# Reading a mixed greasy-and-charged site on a winged helix-turn-helix regulator

How do you bind a surface where oily side chains sit right beside charged ones? A binder has to cover the oily part without burying charges that lose their partners. It also has to decide which polar neighbors are worth engaging.

The target here is a winged helix-turn-helix transcriptional regulator from *Amycolatopsis rhizosphaerae*, from a protein family known for binding DNA. The binder is a small helical protein of 83 residues. Everything said here about structure and binding comes from computational prediction, not from measurement.

Target sequence: MTYLYDQMADHMTERIASGDLAVNTMLPAEGPLARQYGVSLGTARRATNILRERGLVMKLRSKGTYVVARPEADTGGDDATGEPEPGHLALVQDDGS

Starting binder: PPMTEEEAILQAPRAYREFSRDVTRHAKSAGLKTDKERRAWLKREYDKLAARKKAEGMSDEHLREIREIFIDNGMLLLRGLLQ

The predicted pose of the binder on its target:
């Protein structure tokens, strides 16, 4: 069983990955976001903090929360993986993130 | 010269993208254990970023204003990376 804030964070991660929540755009405010997901305000805040831990968003005090990166694709980061080999796997030079 | 409103709004998030990339690349090899160590390290990483952004034209006032914001967001990023 996963907590609601984990489920919300995972769903939002998928929205960022798909481009539904585009890089360089602001998330909805936490109140509207909580209503969209049918969760408490505290749950939405905790889910947003998980997105910050994942490096996907940053909170700009008094302005809002911005999407800053997409999740890493195609690297299989679903366990505690080591760093990729430098120079020939992680540096395919196909993106800015 | 004055920036467009769009450029001004996106200046900090775009700089944070660079900051988060630097942190992600370097944090695991830095041996960071305590919050004090993590925060001190983030301050040093921010100062490197700030020097670059200043050379690109970002004002000293703006760089001073966002410093603690970047460090606070960076603490959560480190928690995710080093957990």
């Amino acid at each position: 069983m996963t907590y609601l804030y984990d489920q919300m964070a995972d769903h939002m991660t998928e929205r960022i990955a798909s481009g539904d929540l585009a890089v360089n755009t602001m998330l909805p405010a936490e109140g509207p976001l909580a209503r969209q997901y049918g969760v408490s305000l505290g749950t939405a805040r905790r889910a947003t903090n998980i997105l910050r831990e994942r490096g996907l968003v940053m909170k700009l005090r008094s302005k809002g929360t911005y999407v800053v990166a997409r999740p890493e694709a195609d690297t299989g980061g679903d366990d505690a993986t080591g760093e990729p080999e430098p120079g020939h796997l992680a540096l395919v030079q196909d993106d800015g993130s | 010269p004055p920036m467009t409103e769009e450029e001004a709004i996106l200046q900090a998030p775009r700089a944070y993208r660079e900051f988060s990339r630097d942190v992600t690349r370097h944090a695991k090899s830095a041996g960071l254990k305590t919050d004090k160590e993590r925060r001190a390290w983030l301050k040093r990483e921010y100062d490197k970023l700030a020097a670059r952004k200043k050379a690109e034209g970002m004002s000293d006032e703006h760089l001073r204003e966002i410093r603690e914001i970047f460090i606070d967001n960076g603490m959560l990023l480190l928690r995710g990376l080093l957990q």

On the target, Met58, Leu60, Tyr66 and Val68 supply most of the hydrophobic surface. Asn24, Arg52, Glu53 and Lys63 add polar and charged groups around it. The binder lays two helices on this site. In the starting model, helix 1 uses Ile9, Leu10, Ala12, Pro13, Tyr16 and Arg17, while helix 3 uses Ile69, Phe70, Asn73, Leu76 and Arg79. Each variant below is compared with the best design so far.

## 1. R14L

R14L is expected to weaken binding severely, so Arg14 stays. This helix 1 residue sits at the edge of the site, and both the original arginine and the new leucine make only marginal contact with target Asn24. The change swaps a charged side chain for an oily one, but the contacts don't explain so large a predicted loss.

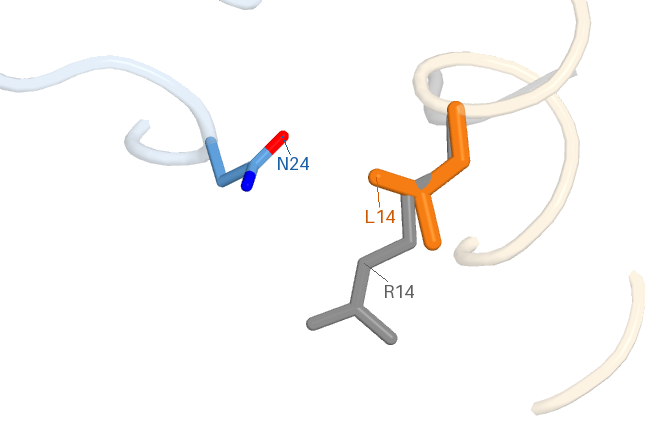
Close-up of R14L beside target Asn24, with the old side chain in gray, the new one in orange and the target's residue in blue. In every panel, a dashed line is a polar contact in that particular model; the discussion ignores those that don't recur across predictions.

## 2. L76Y

Assessed L76Y; the binder is predicted to outperform the best design so far, and the change is carried forward. Leu76, on helix 3, rests against target Arg52 and Glu53. Tyr76 keeps both and also reaches Asn49. The larger aromatic side chain probably covers more of this polar patch. Elsewhere, binder Arg17 loses its packing against target Val68.

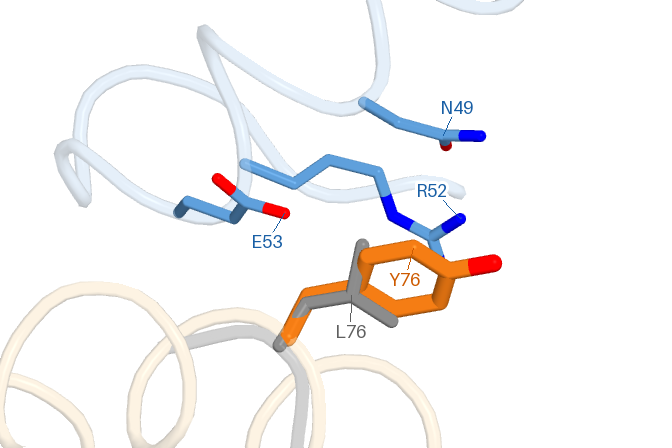
Close-up of L76Y with target residues Asn49, Arg52 and Glu53.

## 3. Y76Q

For Y76Q, the model expects binding to fall steeply, so Tyr76 is kept. The tyrosine touches target Asn49, Arg52 and Glu53; glutamine holds on to Arg52 alone. The binder also shifts on the target, and its Ala12 loses contact with Leu60. A likely reason is that glutamine, smaller and without a ring, can't replace the tyrosine's packing.

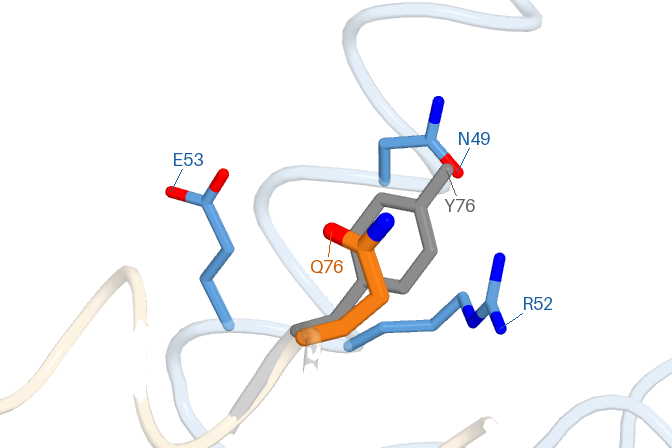
Close-up of Y76Q with target residues Asn49, Arg52 and Glu53.

## 4. P13I

P13I is expected to improve binding, and it joins L76Y in the best design so far. Pro13, on helix 1, packs only against target Tyr66, whereas Ile13 touches Asn24, Tyr66 and Val68. The bigger hydrophobic side chain plausibly fills this part of the site better.

The surroundings change too. Binder Glu5 forms a salt bridge with target Lys63, Ile9 gains Leu60, and Arg17 packs on Val68 again, while Ala12 gives up Leu60.

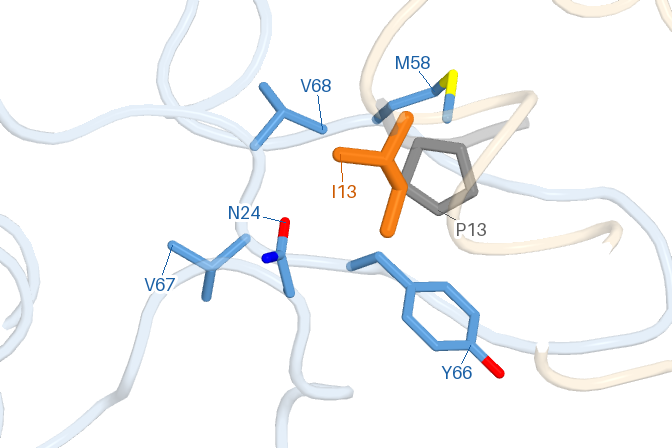
Close-up of P13I with target residues Asn24, Met58, Tyr66, Val67 and Val68.

## 5. I69F

Assessed I69F; the binder is predicted to perform about like the best design so far, so Ile69 stays. On helix 3, the isoleucine packs on target Met58 and Leu60. Phenylalanine keeps Leu60 but trades Met58 for Arg61. Both side chains are hydrophobic, which may be why the trade costs little.

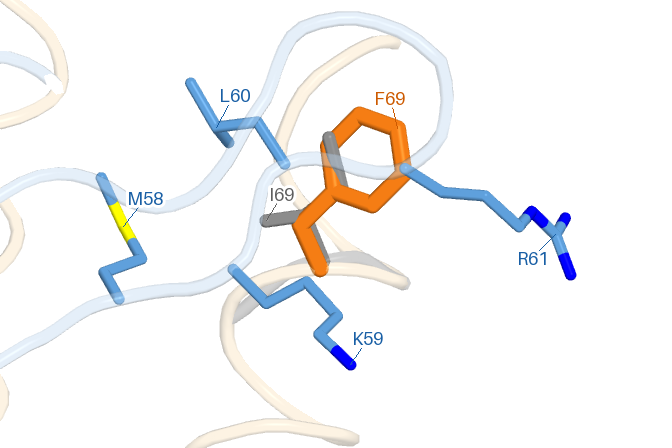
Close-up of I69F with target residues Met58, Lys59, Leu60 and Arg61.

## 6. R17V

For R17V, the model expects binding to hold roughly steady, and Arg17 is retained. Arg17, on helix 1, hydrogen-bonds to target Asn24 and to the backbone of Val68, and it packs on Val68 as well. Valine can only do the packing. The lost hydrogen bonds seem to contribute little here, perhaps because the hydrophobic contact survives.

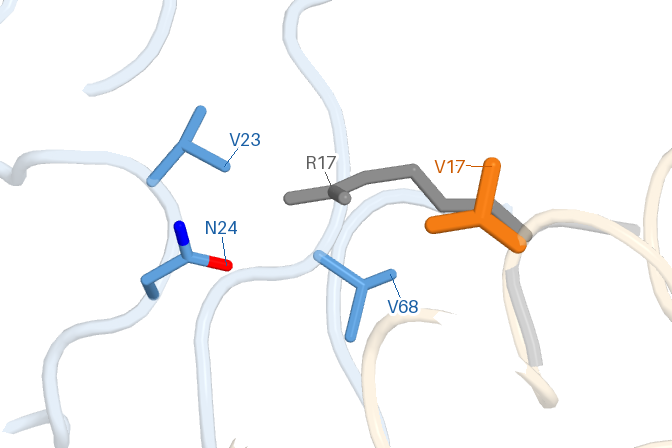
Close-up of R17V with target residues Val23, Asn24 and Val68.

## 7. I9M

I9M is expected to leave binding about as is, so Ile9 remains in the best design so far. This helix 1 side chain packs on target Leu60 and Tyr66, and methionine touches the same pair. One hydrophobic side chain appears to stand in for another.

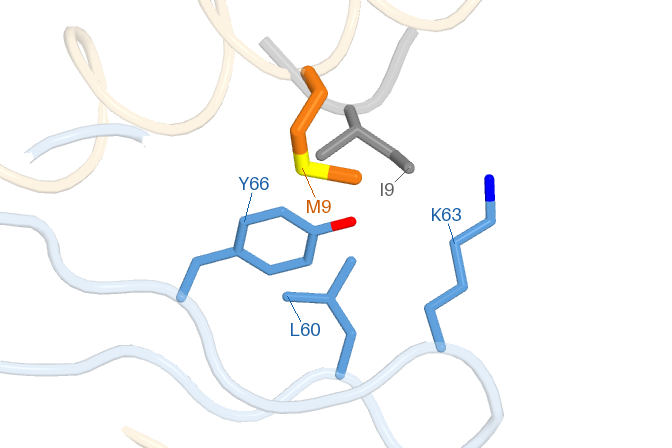
Close-up of I9M with target residues Leu60, Lys63 and Tyr66.

## 8. I13V

Assessed I13V; the binder is predicted to perform much like the best design so far, which keeps Ile13. Valine preserves all three contacts made by the isoleucine: target Asn24, Tyr66 and Val68. It is slightly smaller but just as oily, so the near-tie fits the unchanged contacts.

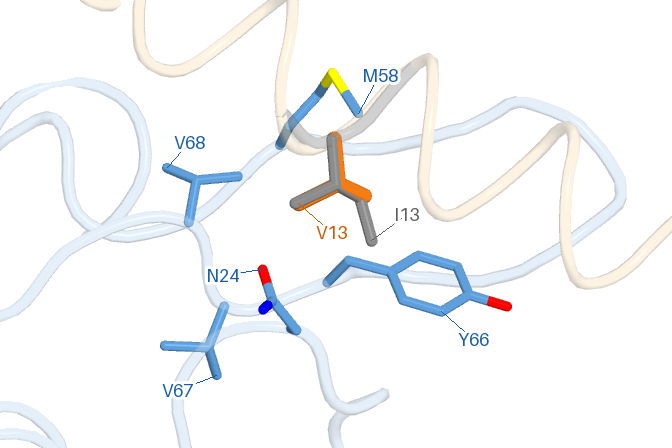
Close-up of I13V, with the old binder laid onto the new pose and target residues Asn24, Met58, Tyr66, Val67 and Val68 drawn.

## 9. D22E

For D22E, the model expects binding to hold about level, and Asp22 stays. Neither the aspartate nor the glutamate has a steady contact with the target. The negative charge is also preserved, so there is little reason for the interface to respond.

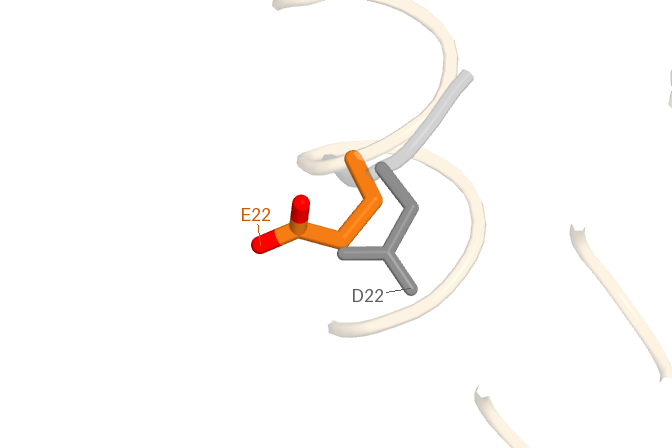
Close-up of D22E, where no target residue is close enough to be drawn.

## 10. Y76W

Y76W is expected to leave binding roughly unchanged, so Tyr76 is not replaced. Tryptophan packs on the same target residues as the tyrosine: Asn49, Arg52 and Glu53. Both are large and aromatic, which is probably what matters here.

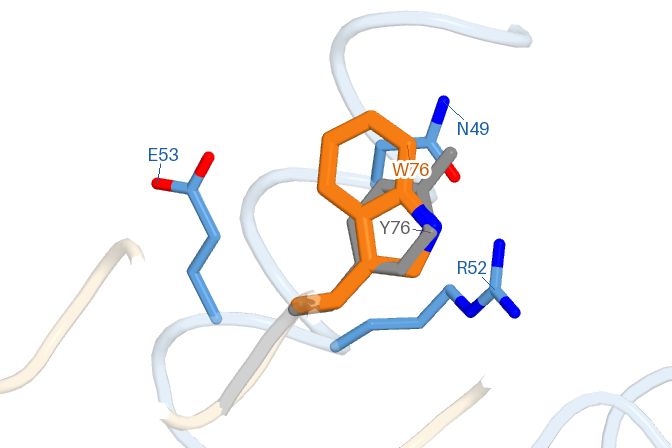
Close-up of Y76W with target residues Asn49, Arg52 and Glu53.

## 11. R17E

Assessed R17E; the binder is predicted to perform about as well as the best design so far, and Arg17 stays. This change reverses the charge and gives up the hydrogen bonds to target Asn24 and the Val68 backbone. Glu17 only grazes Val68 and Ala69. As this variant loses nearly all of the arginine's contacts at little predicted cost, they look dispensable in this design.

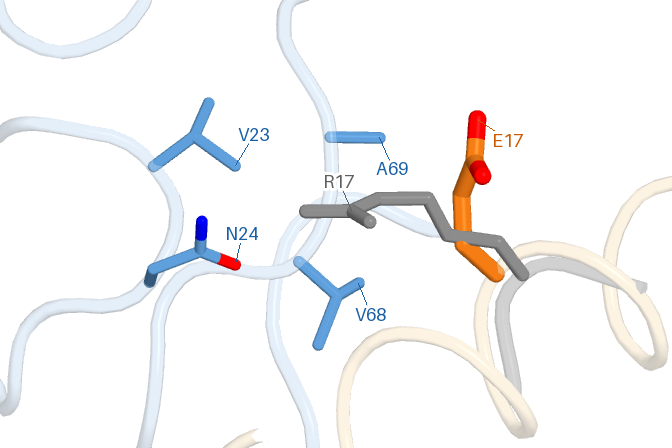
Close-up of R17E with target residues Val23, Asn24, Val68 and Ala69.

## 12. Y16Q

For Y16Q, the model expects binding to drop heavily, so Tyr16 is kept. In the middle of the helix 1 contact surface, Tyr16 packs on target Met58 and Val68. Gln16 still touches both, so the list of contacts doesn't account for the result. The loss of an aromatic ring against two hydrophobic residues is a reasonable suspect.

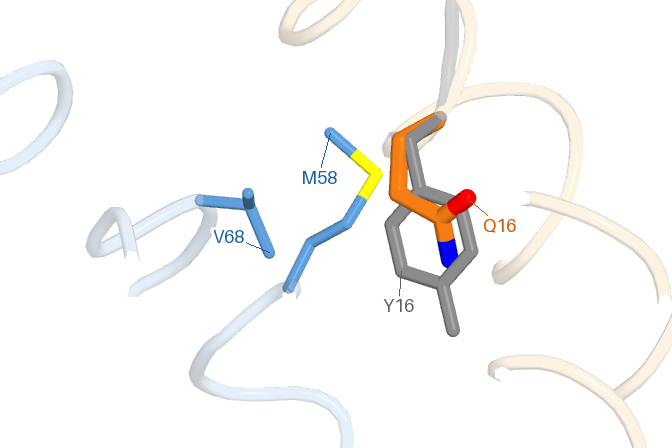
Close-up of Y16Q, with the old binder laid onto the new pose and target residues Met58 and Val68 drawn.

## 13. A12E

A12E is expected to leave binding nearly the same, and Ala12 stays. The alanine just brushes target Met58. Glu12 forms a salt bridge with Lys63, but binder Glu5 loses its own bridge to that lysine. Binder Ile69 also exchanges Met58 for Arg61. One salt bridge replaces another, which may explain the lack of net gain.

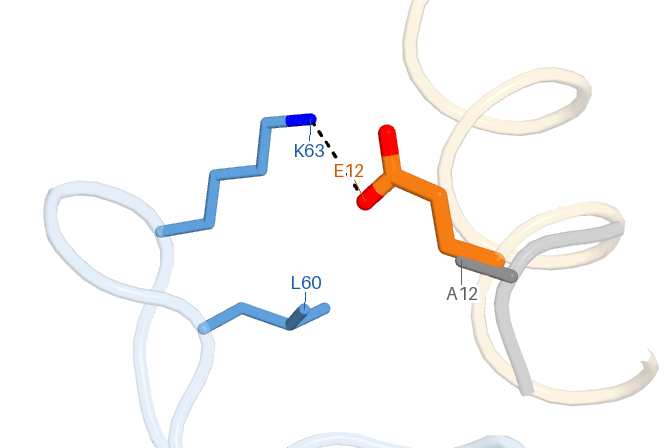
Close-up of A12E with target residues Leu60 and Lys63.

## 14. E5R

Assessed E5R; the binder is predicted to perform on a par with the best design so far, which retains Glu5. The glutamate's salt bridge with target Lys63 disappears, and Arg5 puts a like charge near that lysine. Opposite charges should be preferable, yet the prediction hardly responds, so this pairing probably carries little weight.

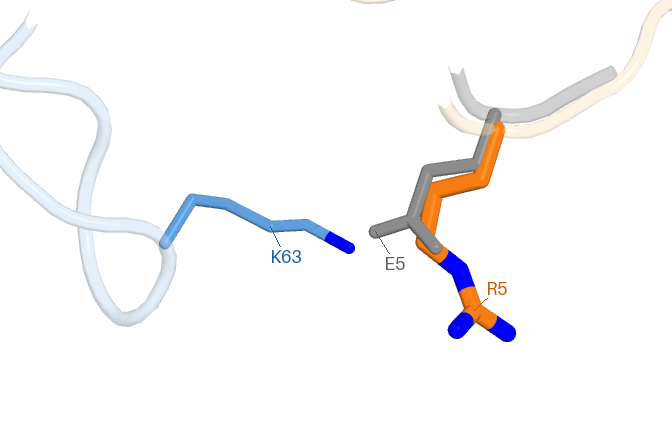
Close-up of E5R with target residue Lys63.

## 15. I13K

For I13K, the model expects binding to fall dramatically, so Ile13 is kept. Lysine gains a hydrogen bond to the backbone of target Asn24 and still packs on Asn24 and Tyr66, but it loses Val68. Binder Leu10 also loses its contact with Asn24. A charged side chain is likely a poor substitute for an oily one here, even with the new hydrogen bond.

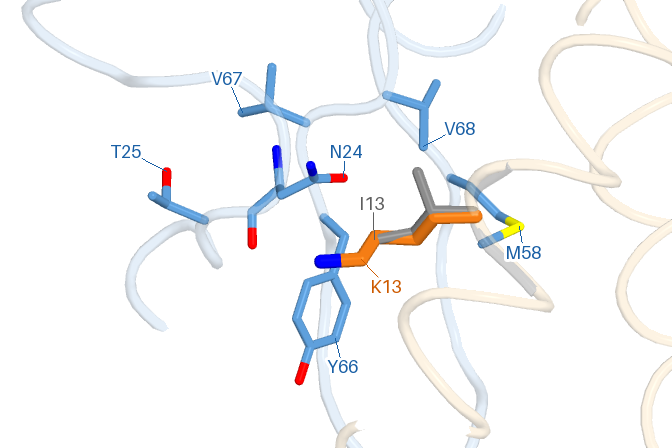
Close-up of I13K with target residues Asn24, Thr25, Met58, Tyr66, Val67 and Val68.

## 16. I69Y

I69Y is expected to leave binding about where it was, and Ile69 stays in place. Tyr69 keeps target Leu60, gives up Met58, and picks up Arg61, including a hydrogen bond to its backbone. The added polar contact may simply offset the lost hydrophobic one.

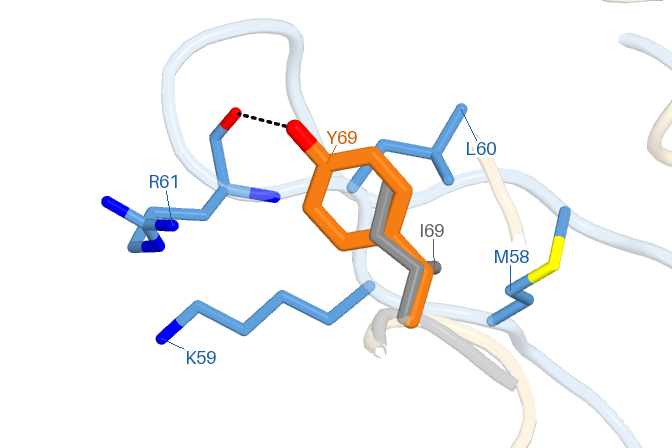
Close-up of I69Y with target residues Met58, Lys59, Leu60 and Arg61.

## 17. N73F

Assessed N73F; the binder is predicted to fall far short of the best design so far, so Asn73 is retained. On helix 3, Asn73 hydrogen-bonds to target Arg52 and to the backbone of Lys59, and it packs on Met58. With Phe73, the model can't place the binder reliably, so there are no new contacts to interpret. Phenylalanine's side chain cannot make those hydrogen bonds, which may be part of the problem.

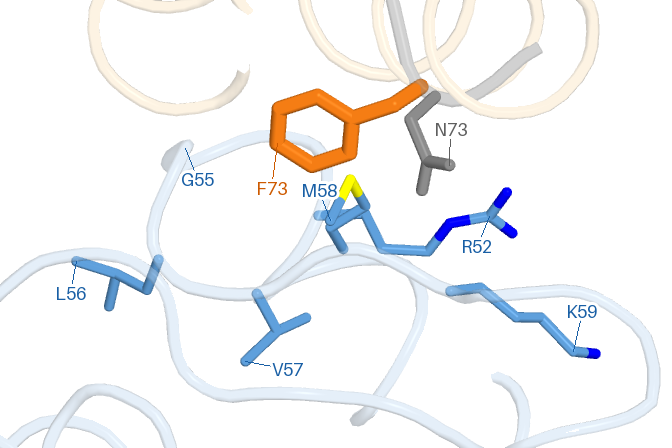
Close-up of N73F, with the variant laid onto the earlier design's pose and target residues Arg52, Gly55, Leu56, Val57, Met58 and Lys59 drawn.

## The final design

The overall best is the starting binder with L76Y and P13I. It is predicted to bind far better than the start, and its modelled interface is confident.

Final binder: PPMTEEEAILQAIRAYREFSRDVTRHAKSAGLKTDKERRAWLKREYDKLAARKKAEGMSDEHLREIREIFIDNGMYLLRGLLQ

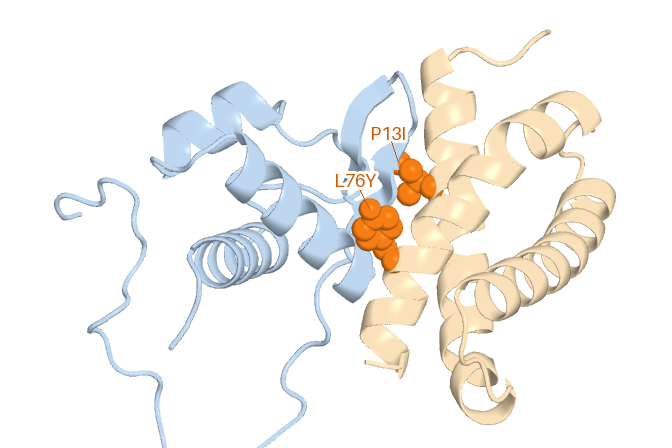
The whole final complex, with the target in pale blue, the binder in pale orange and the side chains that differ from the start shown as orange spheres.

## What this target wants from a binder

The predictions favor an oily helix 1 face against target Met58, Tyr66 and Val68. At binder position 13, isoleucine and valine are nearly interchangeable, proline is weaker, and lysine is much worse. Position 16 favors tyrosine over glutamine, though the contacts alone don't show why. Position 9 accepts isoleucine or methionine.

On helix 3, position 76 favors a large aromatic side chain over Asn49, Arg52 and Glu53: tyrosine and tryptophan are about equal, leucine is weaker, and glutamine is far worse. Asn73 is best left alone, since its polar contacts with Arg52 and Lys59 vanish from any readable model once phenylalanine replaces it. Position 69 is more forgiving and takes isoleucine, phenylalanine or tyrosine.

Charge at the rim appears to matter less. Changes at positions 5, 12 and 17 rearrange salt bridges or hydrogen bonds with little predicted effect. Arg14 is the caution: replacing it with leucine is predicted to be very costly, for reasons the contacts don't reveal. The safest reading is to protect the oily and aromatic core, keep Asn73 and Arg14, and not expect an extra polar contact to pay for a lost hydrophobic one.